Student: The target is an exonuclease domain-containing protein.

Target sequence: MTITGDVVFLDTETTGLDCYDRVWEVAAIRRDMAGRESKLHIQVQHAGSPPPKFREDYDRRFDRSGALPHTAAASALTEFLSGRPHIVGVNPAFDAQMLERLYVDAWVSEAPPWHYHLIDLPAVTIGVLLAHGHEVELPYRSDDLAARVGAPTREEDGTPRYARHTAMGDVLWARDWFDALSLTAWAASEE

Starting binder: GYKEILEMFIEILEILLKYDPEMQDALDFVEDMESRDITDDEFLTVVSEVINYTPRFIDFLKKNQ

A model of the two together, with the target as the first chain:
């Protein structure tokens, strides 16, 4: 069984969760039907700052001189997302909302370039776990769900596998999580 | 040019800052842009970002009626 069509593992970093908050970083890995991958990593000009919890990382990583104005960021995303690939991620509805704000801010009147069917890794994982007779408790933690299907965020000794809460680190985690679900060959043990 | 308009935005943001200290981030952004010779695309970004702060100011006013 194969998925037909391009997928894009995507994550954004934002200045927060409120209606006035905006994307400052986008990372993505696009995978075509032949399994070839391409990457996007951009930072976007913005007026706000992230909450204190993320401020140290933001101060270290945000490159003001390299950040793109809204129109250039929207153009780069449109080129990268040509052909309307499906966004895969952890709560990708949030990322899609934030990217839509970027397109509005860039004064783009055309529909955003990604396919509206988003692939939410926690939701897929819950479906797989339930189908195999495993219990899932709500509310869930995404880290716990990912670990249960073979994509833990930490090694056994507790060292981080990914630069969590960075755009590219979370994209790498999402890609591994997606692939772990395909390798959930334990699903095939159910005849 | 752009400098004159950016200075006007700074004046507005300085007034709003008296009522909402979170406007400091917007002021810092516009002052940075004003300090440089910016492109048309960068100016459009400033316009959009200034407009986007309107809901935060409205939220502040609602909380402090």
């Amino acid at each position: 069984m194969t998925i037909t069509g391009d997928v894009v593992f995507l994550d954004t970093e934002t200045t927060g969760l409120d209606c006035y908050d905006r994307v400052w970083e986008v990372a993505a890995i696009r995978r075509d039907m032949a399994g070839r991958e391409s990457k996007l990593h951009i930072q976007v000009q913005h007026a706000g700052s992230p909450p204190p919890k993320f401020r140290e990382d933001y101060d270290r990583r945000f490159d003001r001189s390299g950040a793109l104005p809204h129109t250039a960021a929207a153009s780069a995303l449109t080129e990268f997302l040509s052909g309307r690939p499906h966004i895969v991620g952890v709560n990708p509805a949030f990322d899609a909302q934030m990217l839509e704000r970027l397109y509005v801010d860039a004064w783009v009147s055309e529909a955003p370039p990604w396919h509206y069917h988003l692939i939410d890794l926690p939701a897929v994982t819950i479906g797989v776990l339930l189908a195999h007779g495993h219990e899932v408790e709500l509310p869930y933690r995404s880290d716990d769900l990912a670990a249960r299907v073979g994509a833990p965020t930490r090694e056994e000794d507790g060292t981080p596998r990914y630069a969590r809460h960075t755009a590219m680190g979370d994209v790498l985690w999402a890609r591994d999580w997606f692939d772990a679900l395909s390798l959930t060959a334990w699903a095939a043990s159910e005849e | 040019g752009y400098k004159e308009i950016l200075e006007m935005f700074i004046e507005i943001l300085e007034i709003l800052l008296k009522y909402d200290p979170e406007m400091q981030d917007a002021l810092d952004f516009v002052e940075d842009m004003e300090s440089r010779d910016i492109t048309d695309d960068e100016f459009l970004t400033v316009v959009s970002e200034v407009i986007n702060y309107t809901p935060r100011f409205i939220d502040f006013l609602k909380k402090n009626q």

Tutor: All structures here are computer-generated, and the effects on binding are predicted from them rather than measured.

Student: What does R36Y, in a binder loop, do?

Tutor: The modelled interaction gets stronger, so R36Y joins the parent sequence. Arg36 has no lasting contact, whereas Tyr36 grazes target Gln45. Elsewhere, binder Asp32 gains a salt bridge to target Arg64 and binder Tyr53 settles against target Tyr20, though binder Glu49 loses its hydrogen bond to the target's Ala47 backbone. Removing a positive charge may help Arg64 approach.

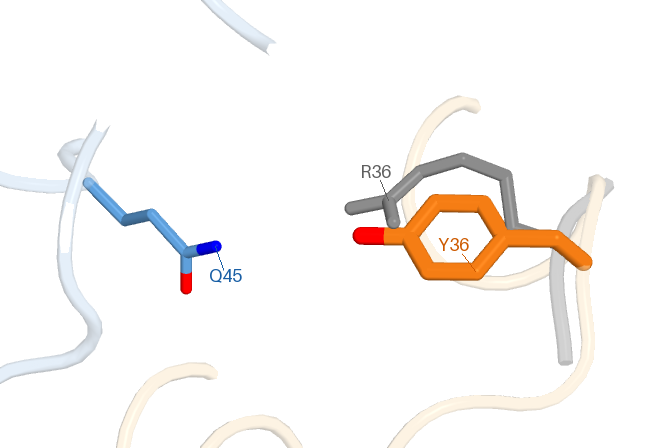
R36Y beside target Gln45, with the old side chain gray, the new one orange and target residues blue. In every panel, a dashed line is a polar contact in that particular model; the text counts only contacts that most of the models share.

Student: And F29Y, in helix 2?

Tutor: It is heavily disfavored by the calculation. Binder Phe29 lies against target Gln45, His46 and Ala47, but with tyrosine the binder cannot be placed reliably. Perhaps the added hydroxyl lacks room or a hydrogen-bonding partner.

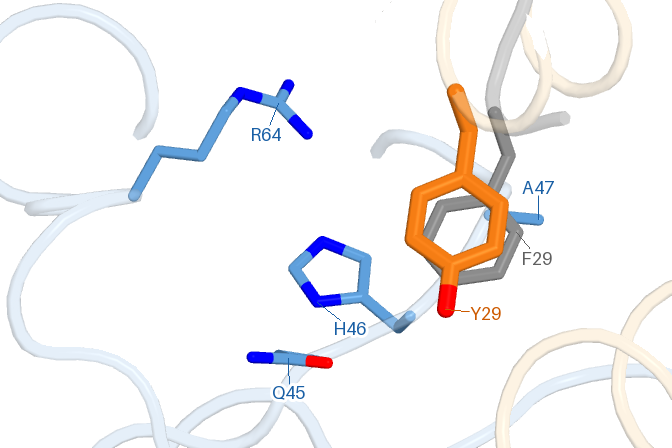
F29Y with target Gln45, His46, Ala47 and Arg64.

Student: How about M33N, one turn along?

Tutor: The modelled interface deteriorates. Binder Met33 rests on target Gln45, which the shorter, polar asparagine apparently cannot reach. Binder Glu42 also loses its hydrogen bond to that glutamine, so methionine may help position it.

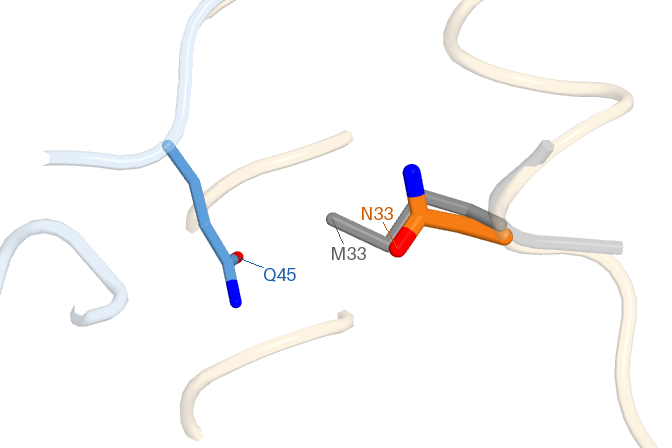
M33N with target Gln45.

Student: What happens with N52Y, in helix 3?

Tutor: This variant is far less likely to bind, by the model. Binder Asn52 hydrogen-bonds to target Arg22 and Asp105, while tyrosine yields no trustworthy complex. A compact amide probably fits among these charged groups where a large ring cannot.

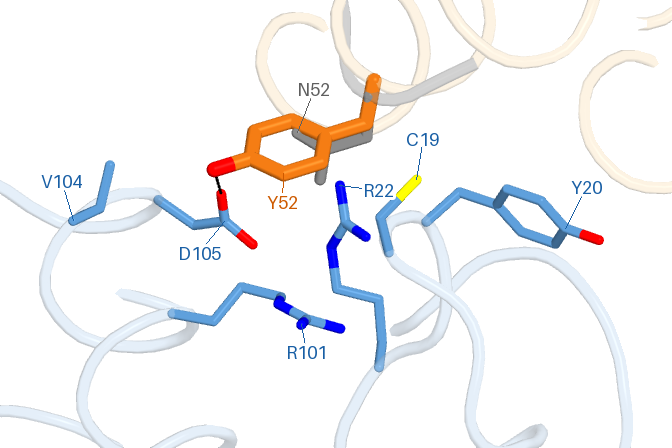
N52Y with target residues including Tyr20, Arg22 and Asp105.

Student: And E22D in helix 2 with R56K in helix 3?

Tutor: The prediction hardly moves, and neither is kept. Shortening binder Glu22 removes a faint touch on target Tyr20. Binder Lys56 leans on that tyrosine and hydrogen-bonds to it as Arg56 does, suggesting that either long, positive side chain serves.

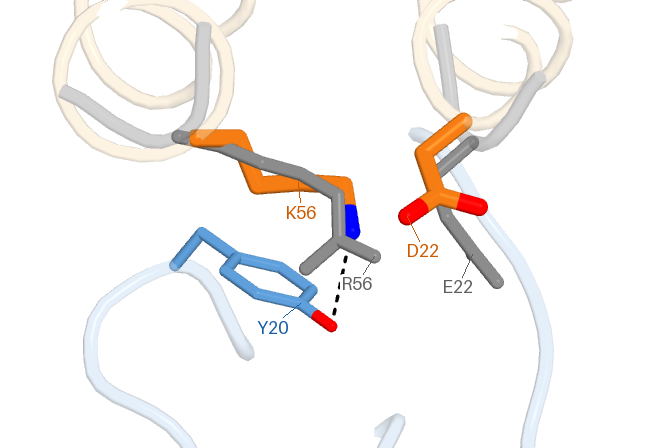
R56K and E22D with target Tyr20.

Student: What if F29Y comes with D41L, in helix 3?

Tutor: The pair comes out far behind in the prediction, with no dependable placement. Binder Asp41 sits against target Pro69 and hydrogen-bonds to target Thr71, a bond leucine's side chain cannot make. But F29Y alone is similarly damaging, so the cost of D41L is unknown.

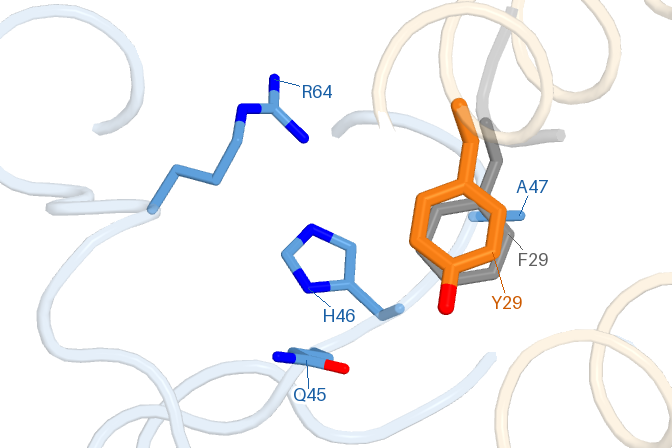
F29Y from this pair, with target Gln45, His46, Ala47 and Arg64.

Student: How does Y53L, in helix 3, fare?

Tutor: The modelled interaction gets weaker. Binder Tyr53 contacts target Tyr20 and Ala47, and leucine holds neither. New hydrogen bonds form, from binder Asp25 to target Ser49 and from binder Ala26 and Glu49 to the target's Ala47 backbone, but seemingly cannot replace the ring's broad surface.

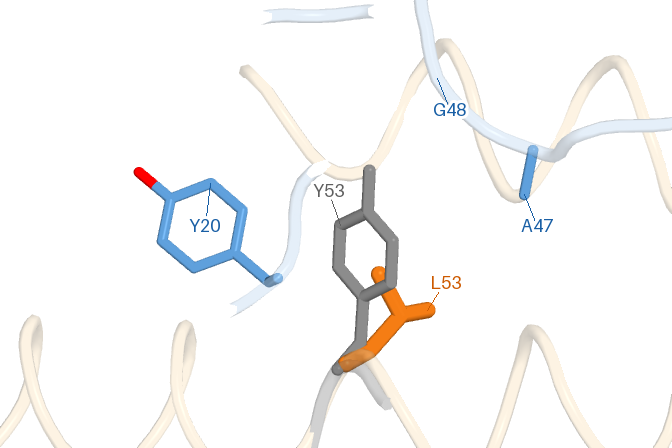
Y53L with target Tyr20, Ala47 and Gly48.

Student: And Y53W together with E22D?

Tutor: They draw about level in the calculation, so the parent sequence stays. Binder Trp53 keeps the contact with target Ala47, although both mutated positions lose touch with target Tyr20. Given the leucine result, an aromatic ring against Ala47 seems to be what matters.

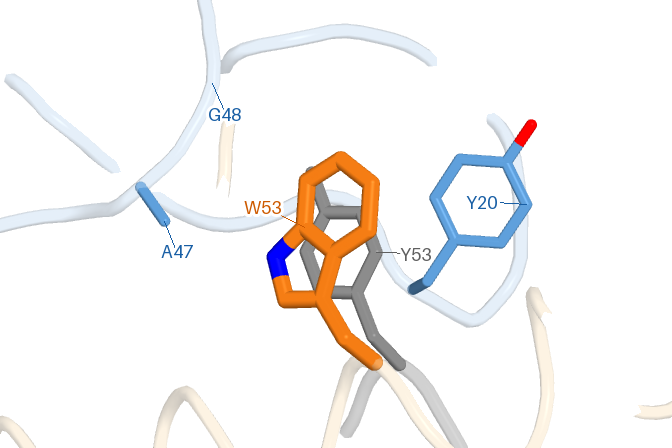
Y53W with target Tyr20, Ala47 and Gly48.

Student: What about F29A plus T45K, in helix 3?

Tutor: The modelled interface deteriorates sharply, leaving no credible arrangement. Alanine removes the ring that covers target Gln45 through Ala47. Lysine replaces binder Thr45, which nestles against target His70 and hydrogen-bonds to its backbone. Either the lost surface or the long, charged replacement could be responsible.

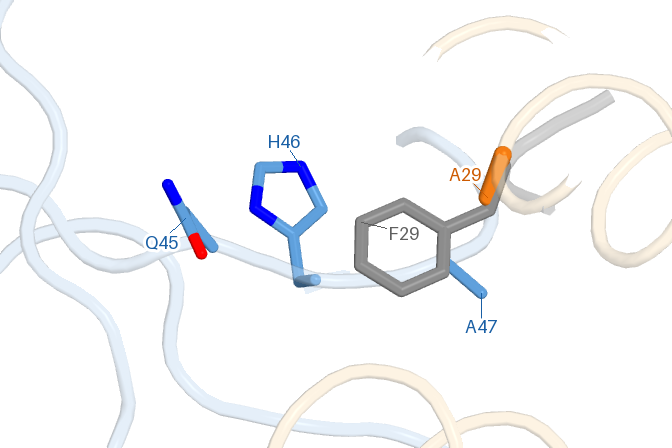
F29A overlaid on the parent's pose, with target Gln45, His46 and Ala47.

Student: What do I12L in helix 1 and M23Q in helix 2 do?

Tutor: They come out ahead in the prediction, and both enter the parent sequence. Neither position steadily touches the target, before or after. Around target Tyr20, binder Pro55 gains a contact and binder Asp59 a hydrogen bond, while binder Tyr53 lets go. The helices may settle differently, but the contacts don't reveal why, or which mutation matters.

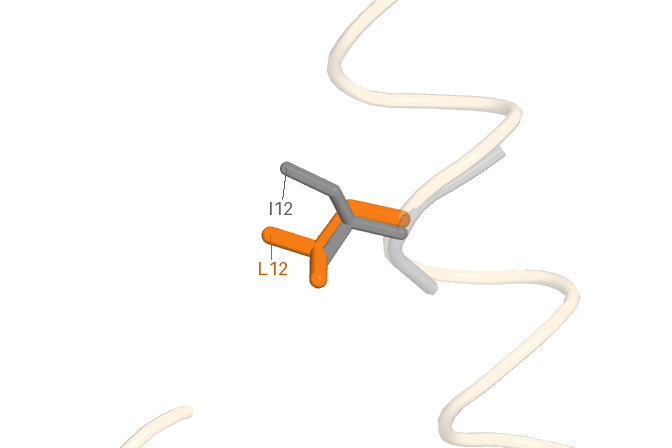
I12L, with no target residue near enough to draw.

Student: And A26G, in helix 2?

Tutor: By the model, binding becomes much less likely. Binder Ala26 only brushes target Ala47, yet the glycine variant has no reliable docking position. So light a contact hardly explains this; glycine's flexibility may loosen the helix carrying Phe29.

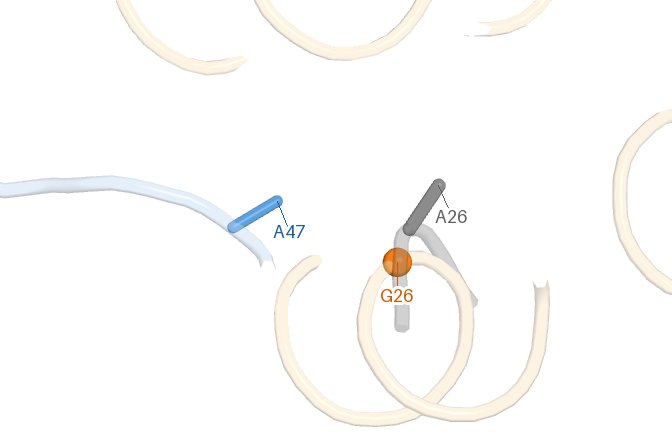
A26G overlaid on the parent's pose, with target Ala47.

Student: What comes of D59F, in helix 3?

Tutor: The calculation strongly disfavors it. Binder Asp59 hydrogen-bonds to target Tyr20, and with phenylalanine no convincing complex emerges. Besides being unable to make that bond, the bulky, nonpolar ring may crowd the target loop.

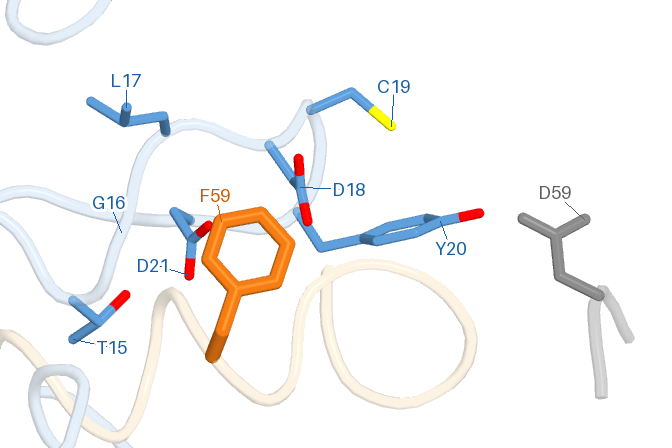
D59F overlaid on the parent's pose, with target Thr15 through Asp21.

Student: And P55M, in the same helix?

Tutor: The modelled interface improves greatly, and P55M is carried forward. Binder Pro55 presses on target Tyr20 while methionine merely skims it, so the benefit is probably indirect: removing proline may let the helix form more regularly. Binder Asn52 and Asp59 now lie against Tyr20, though Asp59 gives up its hydrogen bond. Binder Glu49 regains its bond to the target's Ala47 backbone and leaves target His70 and Asp105, plausibly easing repulsion from that aspartate.

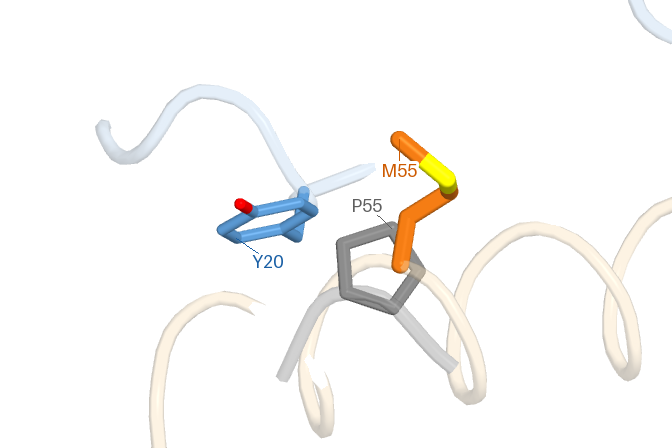
P55M with target Tyr20.

Student: What does D32E, in helix 2, do?

Tutor: Predicted binding is essentially unchanged, so Asp32 stays. Either acid rests against target Arg64 and forms the salt bridge, suggesting that charge matters more than length here.

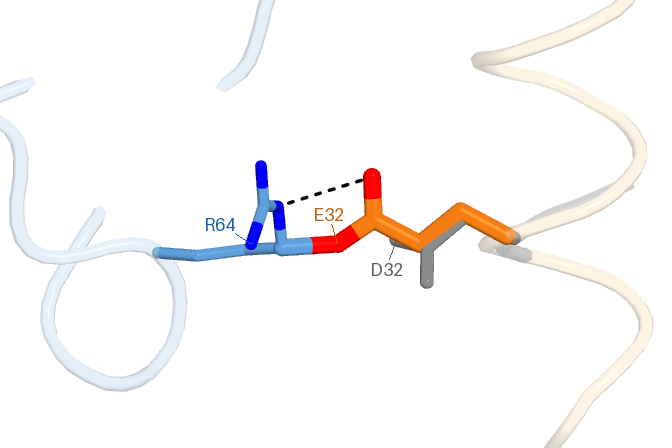
D32E with target Arg64.

Student: How about Y19I, in helix 1?

Tutor: The model finds little difference, and the mutation is set aside. Neither tyrosine nor isoleucine at this binder position makes a persistent target contact.

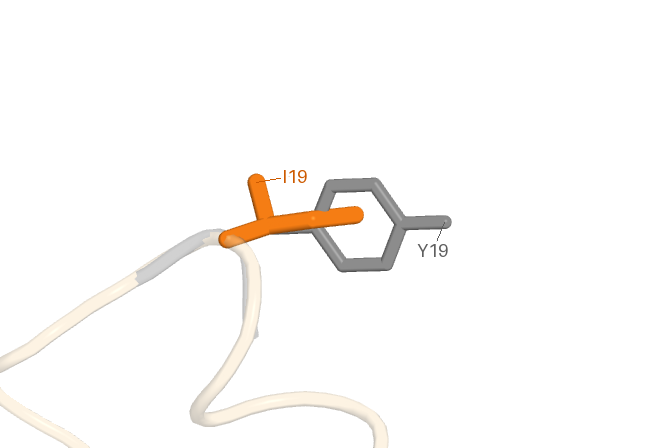
Y19I, with no target residue in drawing range.

Student: And D25S with F29L, both in helix 2?

Tutor: This variant falls behind in the prediction. Binder Asp25 sits against target Gly48, whereas serine only grazes it and Ala47. Binder Leu29 keeps target His46 and Ala47 but loses Gln45, which binder Thr45 now contacts. The smaller side chains probably cover this loop less fully, though their effects cannot be separated.

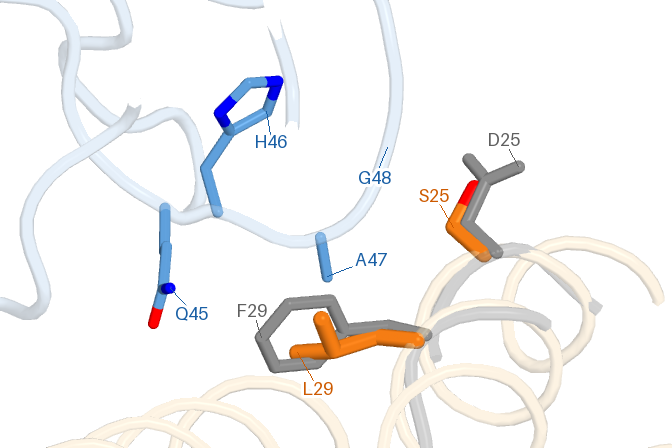
F29L and D25S with target Gln45 through Gly48.

Student: What about L17A in helix 1 and Q65A at the binder's end?

Tutor: The modelled interaction holds roughly steady, and neither is adopted. Both positions lack stable target contacts, with or without alanine.

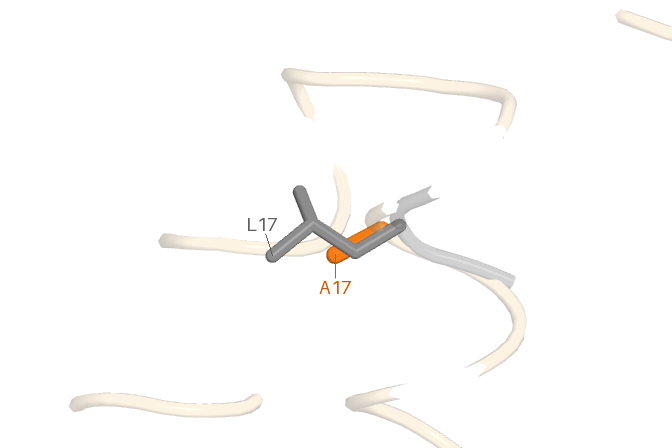
L17A, with no target residue close enough to show.

Student: And E4K in helix 1 with E34A in helix 2?

Tutor: The calculation has no clear preference, so the parent sequence stands. The binder becomes less negative, but neither the old nor the new side chains engage the target steadily.

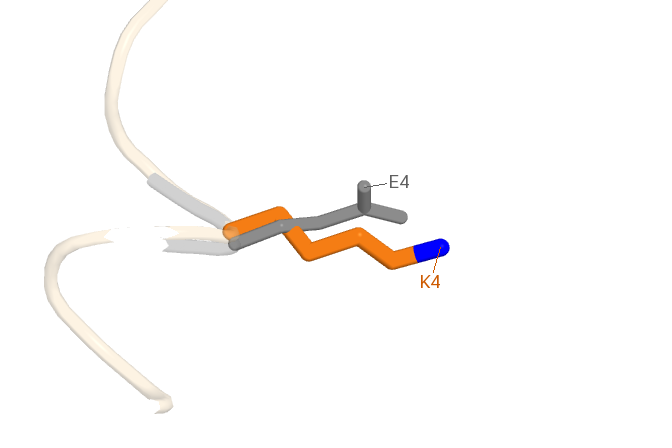
E4K, with no target residue near enough to appear.

Student: Which design is best overall?

Tutor: The one carrying I12L, M23Q, R36Y and P55M. It comes out far ahead of the start in the prediction, with a confidently modelled interface.

Final binder: GYKEILEMFIELLEILLKYDPEQQDALDFVEDMESYDITDDEFLTVVSEVINYTMRFIDFLKKNQ

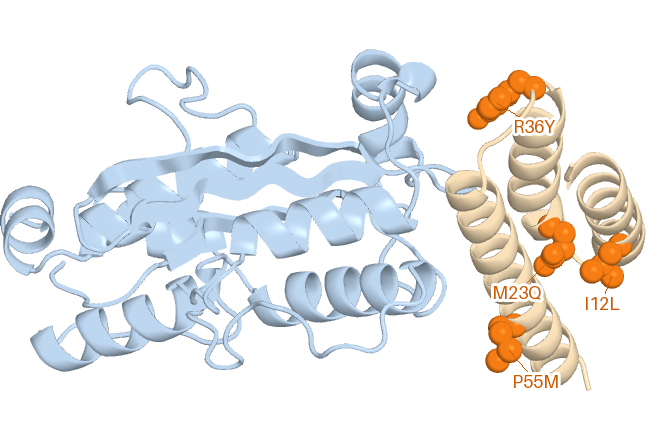
The final complex, with the target pale blue, the binder pale orange and side chains that differ from the start as orange spheres.

Student: So what does this target want from a binder?

Tutor: The predictions favor covering the target's Gln45 to Gly48 loop with binder Phe29, Met33 and an aromatic residue at 53, edged by Asp25, Glu42 and Glu49. Polar contacts surround this patch: an acid at binder position 32 pairs with target Arg64, while binder Asp41, Thr45 and Ser48 hydrogen-bond to target Thr71, His70 and Trp107, respectively.

Near target Tyr20 and Arg22, they favor the binder's compact Asn52, a long positive residue at 56, and Asp59. They also prefer methionine to proline at 55, tyrosine to arginine at 36, and Leu12 with Gln23, although these residues touch the target little or not at all.

By the model, the things to avoid in the binder are tyrosine at 29, bulky rings at 52 or 59, asparagine at 33, leucine at 53 and glycine at 26.